The target is a DUF3298 domain-containing protein from Bacteroidales.

Target sequence: MNVPEQVKNEARPLIEQYGDSFDYLGNREGQEAYLFRFPDDATVGFPFLYLFKDGEAMEVTGPGVFDFIDLYTPGIEDADEVGVE

Starting antibody Fv, numbered sequentially along each chain: VH: DVQLQESGPSLVKPSQTLSLTCSVTGDSVTNRYWSWIRKFPGNRLEYMGFVYNDDISDYNPSLKSRISITRDTSKNQYYLDLNSVTTEDTATYYCANGSGKYWGQGTLVTVSA VL: DIVLTQSPATLSVTPGNSVSLSCRASQSIYFFLHWYQQKSHESPRLLIKYTSIRESGIPSRFSGSGSGTDFTLSINSVETEDFGMYFCQQVLGDNFTFGGGTKLEIK

Structure prediction before any mutation:
Amino acid sequence: MNVPEQVKNEARPLIEQYGDSFDYLGNREGQEAYLFRFPDDATVGFPFLYLFKDGEAMEVTGPGVFDFIDLYTPGIEDADEVGVE
Amino acid sequence: DVQLQESGPSLVKPSQTLSLTCSVTGDSVTNRYWSWIRKFPGNRLEYMGFVYNDDISDYNPSLKSRISITRDTSKNQYYLDLNSVTTEDTATYYCANGSGKYWGQGTLVTVSA
Amino acid sequence: DIVLTQSPATLSVTPGNSVSLSCRASQSIYFFLHWYQQKSHESPRLLIKYTSIRESGIPSRFSGSGSGTDFTLSINSVETEDFGMYFCQQVLGDNFTFGGGTKLEIK
Repeated sequence: MNVPEQVKNEARPLIEQYGDSFDYLGNREGQEAYLFRFPDDATVGFPFLYLFKDGEAMEVTGPGVFDFIDLYTPGIEDADEVGVE
Repeated sequence: DVQLQESGPSLVKPSQTLSLTCSVTGDSVTNRYWSWIRKFPGNRLEYMGFVYNDDISDYNPSLKSRISITRDTSKNQYYLDLNSVTTEDTATYYCANGSGKYWGQGTLVTVSA
Repeated sequence: DIVLTQSPATLSVTPGNSVSLSCRASQSIYFFLHWYQQKSHESPRLLIKYTSIRESGIPSRFSGSGSGTDFTLSINSVETEDFGMYFCQQVLGDNFTFGGGTKLEIK
């Protein structure tokens, strides 16, 4: 996987501690989303998501990260919706 | 089908602790995070805080000295405790899931002597 | 703390006309903004998530736009069922503050 260098720079503290493993979630209107993949034995809090557009990277974490991940991960987004369709 | 329902007292005396329960069906309180929000007379909404797990909760800075939000995974419930209430805590209290898609019906709590 | 200022406080409109509601953040929240509708005696209803994404089941006459500090909720051809309160909420970080609200009322 070709993770943008700007994303790796934003994630540098995590990469140095846990390795440089990411999941690509997709692209929405030119913005790419990369989810940091922690080792299975790591004790972690909220996910760390990295958004990349026009050569700039932004880190998203904390409780709101789940709602944003759901935009790229249909199964989780479907679990938040009640039988509309 | 996710549903949330608030329960607890409708009248609380000043200086007491307001304790509310949110009962969740159709989802697990272990999934993501769960919030409390209140609406004051005059239609102002205030985000009160959330619970994520036993070690991670966070609160509106204006309430941080007197609020606690906790969960009980065996009952699939989460709770609001608001200490040292005053008449200015009179509001309709809502529980909601993290995404804001599902809300309880709301419960009016009046703080009065 | 991020402050959201909604304007106008009250907006009177004749059904069939279109309106725009403003939400302004005290610092950049990028696109991390939700819009809710709340009618009398009802719970808030999520309309728009992340500035511009309509929640499932929300009529297409509702749309959102903006970025950074300036955000707009647009309602094309207002219907009588649309009257009520509208709130913006910022969802950046861990304290998800609400704006003061805009009351949409019949003219």

All structures and binding outcomes here are predictions from modeled complexes, not measurements.

In the first round, might proline in place of light-chain Tyr30, in CDR-L1, be expected to weaken binding?

Result: No; it should bind better. Tyrosine rests on target Met58, whereas proline also reaches Leu51. A compact nonpolar ring seems to suit this hydrophobic patch and may stiffen the loop. This variant becomes the working design.

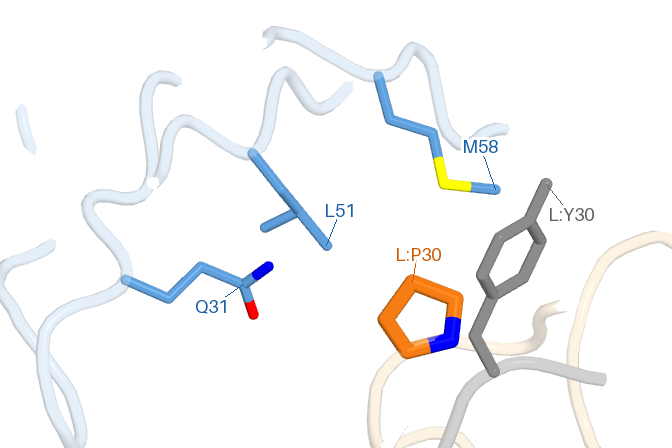
Proline in place of light-chain Tyr30 (old side chain gray, new orange), with target Gln31, Leu51 and Met58 in blue. Here and below, any dashes link polar atoms that lie close in one sampled model; the text goes by what most predictions agree on, which may be fewer bonds.

What verdict describes the predicted effect of valine in place of heavy-chain Phe50, in CDR-H2?

Result: Decline. Phenylalanine lies against target Phe46 and Pro63; valine only grazes Pro63, and heavy-chain Ile56 loses Phe46 too. Valine is probably too short to span the two rings. Phenylalanine stays.

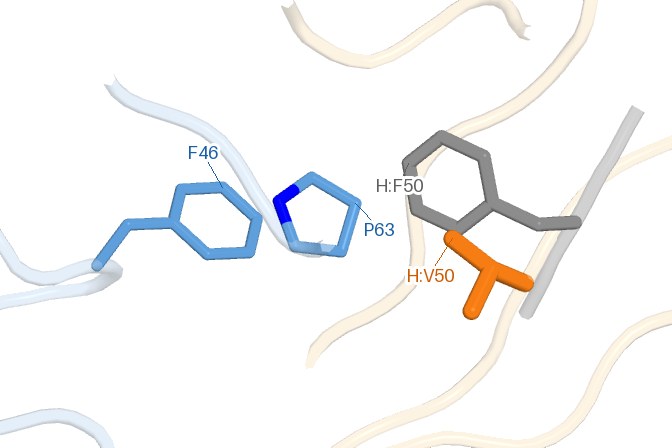
Valine in place of heavy-chain Phe50, with target Phe46 and Pro63.

Does asparagine in place of light-chain Ser52, in CDR-L2, make a stronger or weaker binder than the working design?

Result: Neither; it is predicted to be about on par. Serine brushes target Glu29, while asparagine hydrogen-bonds to Arg28 and Glu29. Such bonds may merely replace bonds to water, and light-chain Phe31 meanwhile loses target Phe68. Serine stays.

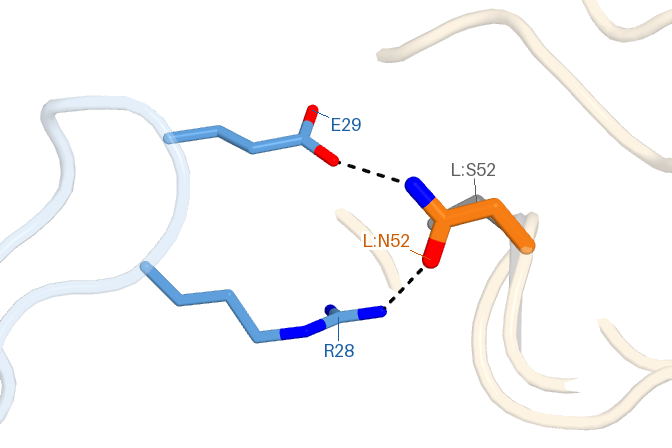
Asparagine in place of light-chain Ser52, with target Arg28 and Glu29.

Claim: glycine in place of heavy-chain Arg32, in CDR-H1, with tyrosine in place of light-chain Pro30, improves binding. Agree or disagree?

Result: Disagree; modeled binding is worse. Arginine forms salt bridges with target Asp67 and Asp70, lies against Phe66 and hydrogen-bonds to its backbone. Glycine does none of this. But tyrosine also undoes the first round's gain, giving up target Leu51, so arginine's share is uncertain. Neither replacement is kept.

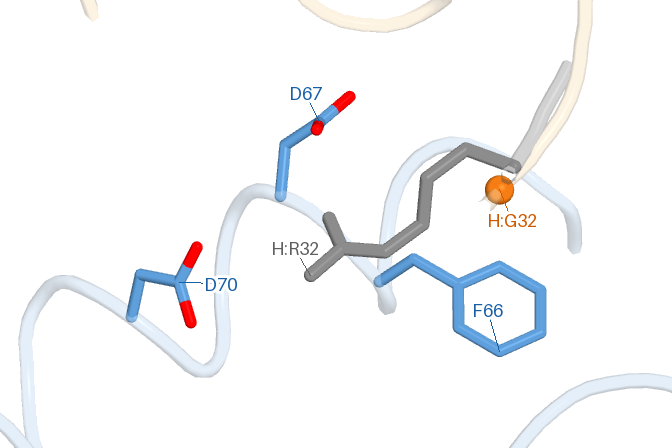
Glycine in place of heavy-chain Arg32, with target Phe66, Asp67 and Asp70.

Might glutamine in place of heavy-chain Gly98, in CDR-H3, with glutamate in place of light-chain Pro30, be expected to bind more poorly?

Result: Yes, far poorer binding is expected. No reliable pose emerges, so explanations are tentative. Glycine just touches target Asp67 and may leave no room for a side chain, while glutamate would bring charge to nonpolar target Leu51 and Met58. Both are dropped.

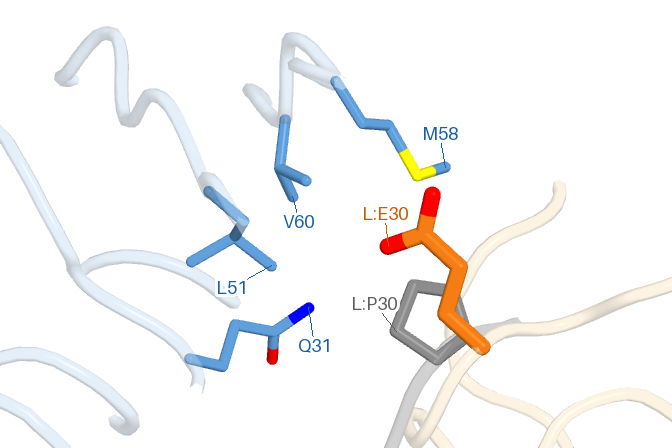
Glutamate in place of light-chain Pro30, overlaid on the earlier pose, with target Gln31, Leu51, Met58 and Val60.

What follows from phenylalanine in place of both heavy-chain Ile56, in CDR-H2, and light-chain Tyr50, in CDR-L2?

Result: Improvement, as predicted. Heavy-chain Phe56 keeps isoleucine's contact with target Phe46, now pairing aromatic with aromatic. Light-chain Phe50 still covers target Asp67, Phe68 and Leu71; the hydrogen bond to Phe68's backbone goes, and its own backbone bonds to Arg28. Either replacement could be responsible, and both enter the working design.

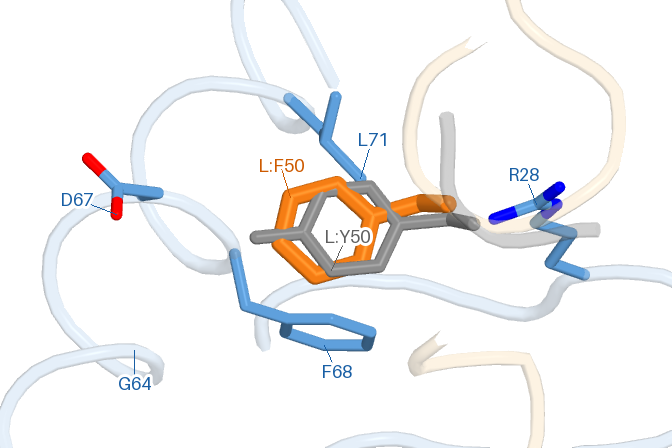
Phenylalanine in place of light-chain Tyr50, with target Arg28, Gly64, Asp67, Phe68 and Leu71.

On this new background, is valine in place of heavy-chain Phe50 stronger or weaker?

Result: Much weaker, by prediction. Valine holds neither target Phe46 nor Pro63, and nearby heavy-chain Tyr52 loses its hold on target Gly45 and Phe66. The ring apparently supports its neighbors too, and it stays.

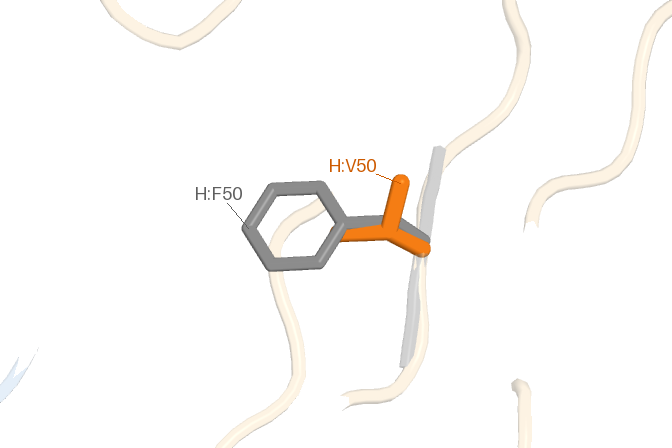
Valine in place of heavy-chain Phe50, the old binder overlaid on the new pose, with no target residue near enough to draw.

Claim: tryptophan in place of light-chain Phe31, in CDR-L1, with glutamate in place of light-chain Val91, in CDR-L3, binds better. Agree or disagree?

Result: Disagree; predicted binding is about equal. Tryptophan keeps the contacts with target Arg28, Glu29 and Gln31, adding a hydrogen bond to Gln31. Glutamate meets target Gly64 more fully than valine but puts negative charge near Asp67. Gain and repulsion may cancel, or both may be small. Neither is adopted.

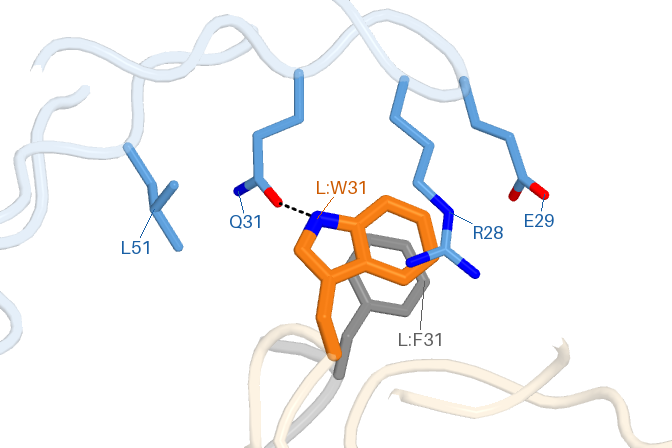
Tryptophan in place of light-chain Phe31, with target Arg28, Glu29, Gln31 and Leu51.

Might glycine in place of heavy-chain Tyr33, in CDR-H1, with histidine in place of heavy-chain Tyr52, in CDR-H2, be expected to weaken binding?

Result: Yes, binding should be far poorer, and the model settles on no dependable pose. Heavy-chain Tyr33 covers target Pro63 and hydrogen-bonds to Asp67; heavy-chain Tyr52 lies against target Phe46 and Phe66 and bonds to Gly45's backbone. Removing one ring and making the other smaller and more polar plausibly strips too much from this helix and loop. Both tyrosines stay.

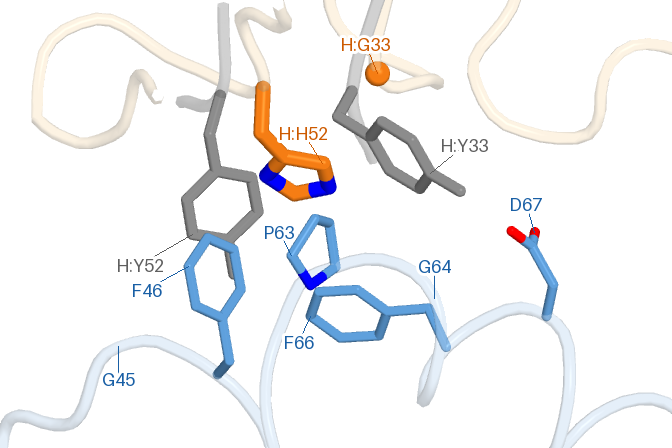
Glycine and histidine in place of heavy-chain Tyr33 and Tyr52, overlaid on the earlier pose, with target Phe46, Pro63, Phe66 and Asp67.

What verdict sums up tryptophan in place of heavy-chain Phe50, with glycine in place of light-chain Lys49, in the framework?

Result: Decline, and a steep one in the model. Tryptophan still meets target Phe46 and Pro63, and glycine gives up only a light touch on Leu71, so these contacts explain little. The larger ring may crowd its site, or glycine may loosen the support for CDR-L2. Both are discarded.

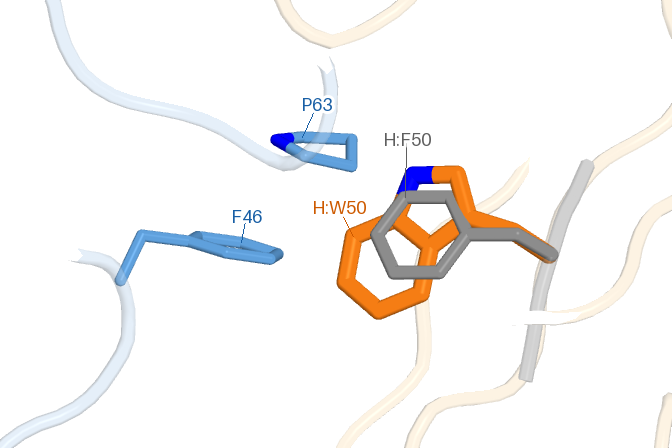
Tryptophan in place of heavy-chain Phe50, the old binder overlaid on the new pose, with target Phe46 and Pro63.

Is asparagine in place of light-chain Phe96, in CDR-L3, stronger or weaker than the working design?

Result: Far weaker, the prediction says. Phenylalanine sits against target Pro63, while asparagine finds no lasting partner. Proline packs well against aromatic faces, which a small polar amide probably cannot imitate. Phenylalanine remains.

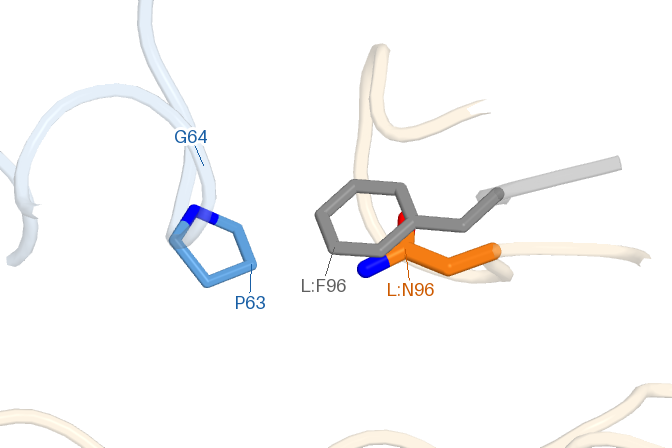
Asparagine in place of light-chain Phe96, with target Pro63 and Gly64.

Claim: phenylalanine in place of heavy-chain Gly98, with isoleucine in place of light-chain Phe50, binds better. Agree or disagree?

Result: Disagree; it is expected to bind far worse, with no trustworthy pose. Bulk replacing the glycine beside target Asp67 again accompanies a lost pose, which suggests crowding. Yet isoleucine also removes the ring covering target Asp67, Phe68 and Leu71, so the cause is unresolved. Neither is kept.

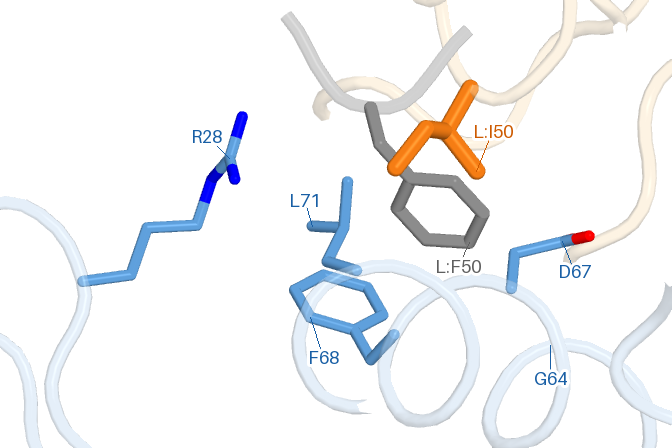
Isoleucine in place of light-chain Phe50, with target Arg28, Gly64, Asp67, Phe68 and Leu71.

Might isoleucine in place of light-chain Val91, with proline in place of light-chain Leu92, both in CDR-L3, be expected to bind more poorly?

Result: Yes, much poorer binding is expected. Isoleucine, like valine, only skims the target near Gly64, while proline loses leucine's hydrophobic contact with target Val60. The binder shifts position, perhaps because proline reshapes the loop, though neither replacement is tested alone. The working design stands.

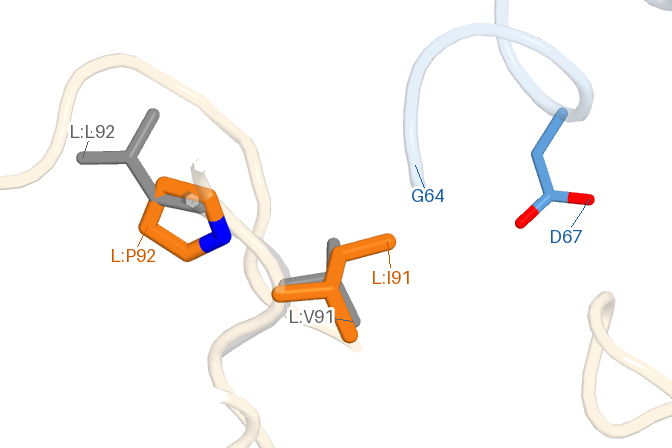
Isoleucine and proline in place of light-chain Val91 and Leu92, the old binder overlaid on the new pose, with target Gly64 and Asp67.

What comes of valine in place of light-chain Phe50, with glycine in place of light-chain Ser52?

Result: Decline, predicted to be large. Valine still reaches target Asp67, Phe68 and Leu71, but both positions lose their hydrogen bonds to Arg28. The pose moves, and heavy-chain Tyr33 lets go of target Asp67. A smaller side chain and a more flexible loop may seat the helix less well. Both are dropped.

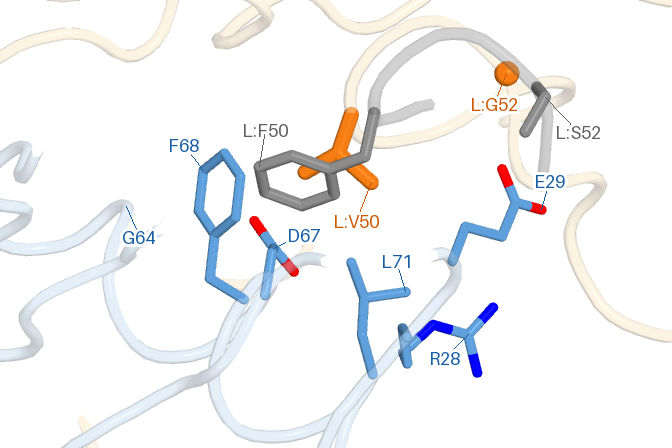
Valine and glycine in place of light-chain Phe50 and Ser52, with target Arg28, Asp67, Phe68 and Leu71.

Is leucine in place of light-chain Phe31 stronger or weaker?

Result: Neither; modeled binding is about the same. Leucine keeps target Gln31 but gives up Arg28 and Glu29, and light-chain Phe50 and Ser52 lose their bonds to Arg28. This polar patch seems to contribute little, so the previous round's decline probably has other causes. Phenylalanine stays.

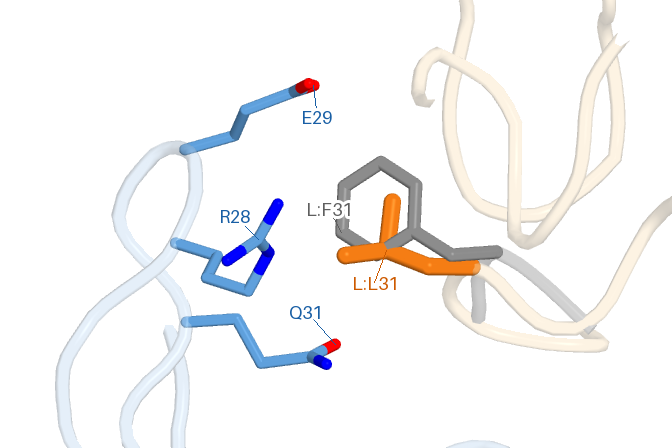
Leucine in place of light-chain Phe31, with target Arg28, Glu29 and Gln31.

Claim: phenylalanine in place of heavy-chain Tyr52, with asparagine in place of light-chain Asp94, in CDR-L3, binds better. Agree or disagree?

Result: Agree, it is predicted to bind better. Phenylalanine keeps target Phe46 and Phe66 and trades the hydrogen bond to Gly45 for packing against it. Asparagine grazes target Phe46 and Gly62 as well as Pro63, and removes a negative charge facing an acidic target. Either could help, and both join the working design.

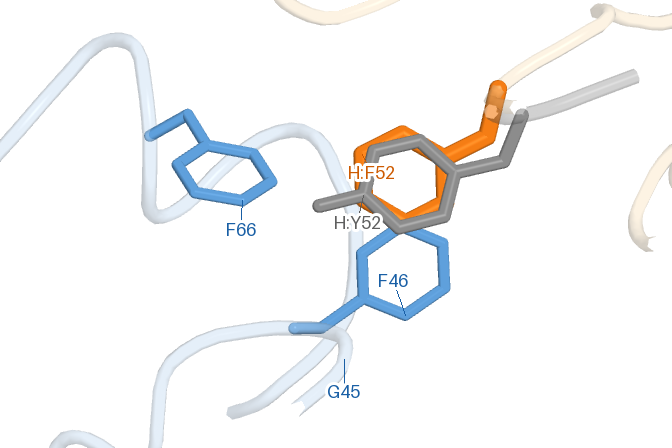
Phenylalanine in place of heavy-chain Tyr52, with target Gly45, Phe46 and Phe66.

Might leucine in place of heavy-chain Tyr33, with tyrosine in place of heavy-chain Phe52, be expected to weaken binding?

Result: Yes, far poorer binding is expected. Leucine retains target Pro63 but loses both packing and hydrogen bonding with Asp67, which is a plausible cost. The restored tyrosine no longer rests on target Gly45 and may contribute. Neither is kept.

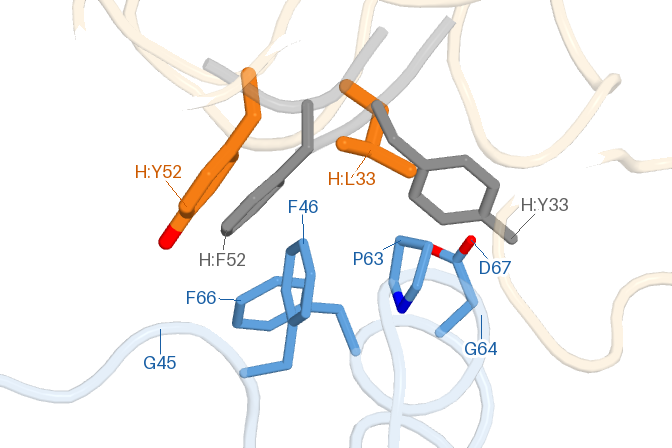
Leucine and tyrosine in place of heavy-chain Tyr33 and Phe52, with target Gly45, Phe46, Pro63, Phe66 and Asp67.

The best design overall carries heavy-chain Phe52 and Phe56 with light-chain Pro30, Phe50 and Asn94. It is predicted to bind far better than the start, with a confidently modeled interface.

Final sequence: VH: DVQLQESGPSLVKPSQTLSLTCSVTGDSVTNRYWSWIRKFPGNRLEYMGFVFNDDFSDYNPSLKSRISITRDTSKNQYYLDLNSVTTEDTATYYCANGSGKYWGQGTLVTVSA VL: DIVLTQSPATLSVTPGNSVSLSCRASQSIPFFLHWYQQKSHESPRLLIKFTSIRESGIPSRFSGSGSGTDFTLSINSVETEDFGMYFCQQVLGNNFTFGGGTKLEIK

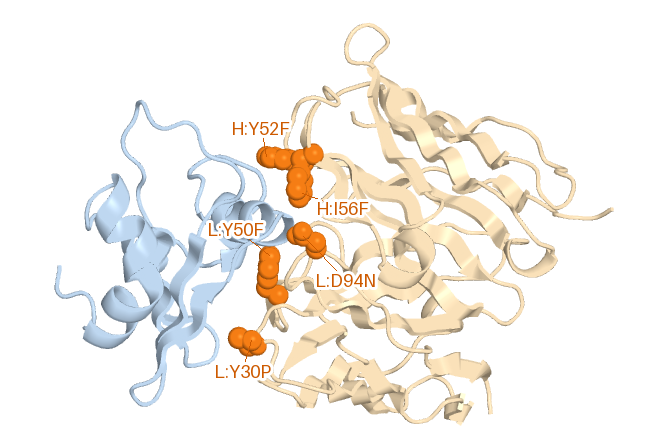
The final complex, target pale blue and binder pale orange, with side chains that differ from the start as orange spheres.

What does this target want? The predictions favor aromatic rings around its Phe46 and Pro63, most clearly heavy-chain Phe50 and light-chain Phe96, and a compact light-chain Pro30 against its Leu51 and Met58. On the evidence of paired replacements, they also favor phenylalanines at heavy-chain 52 and 56 beside target Phe46, a ring at light-chain 50 over target Phe68 and Leu71, light-chain Leu92 on target Val60, and neutral light-chain Asn94. The helix's acidic residues appear to suit a hydrogen-bond donor and a positive charge: heavy-chain Tyr33 for target Asp67 and heavy-chain Arg32 for target Asp70.

Light-chain 31 and 52 tolerate some change, and extra hydrogen bonds to target Arg28, Glu29 or Gln31 bring no predicted gain. The predictions argue against shrinking the rings around target Pro63 and, less certainly, against adding bulk at heavy-chain Gly98, charge at light-chain 30, proline at light-chain 92, or glycine in and beside CDR-L2.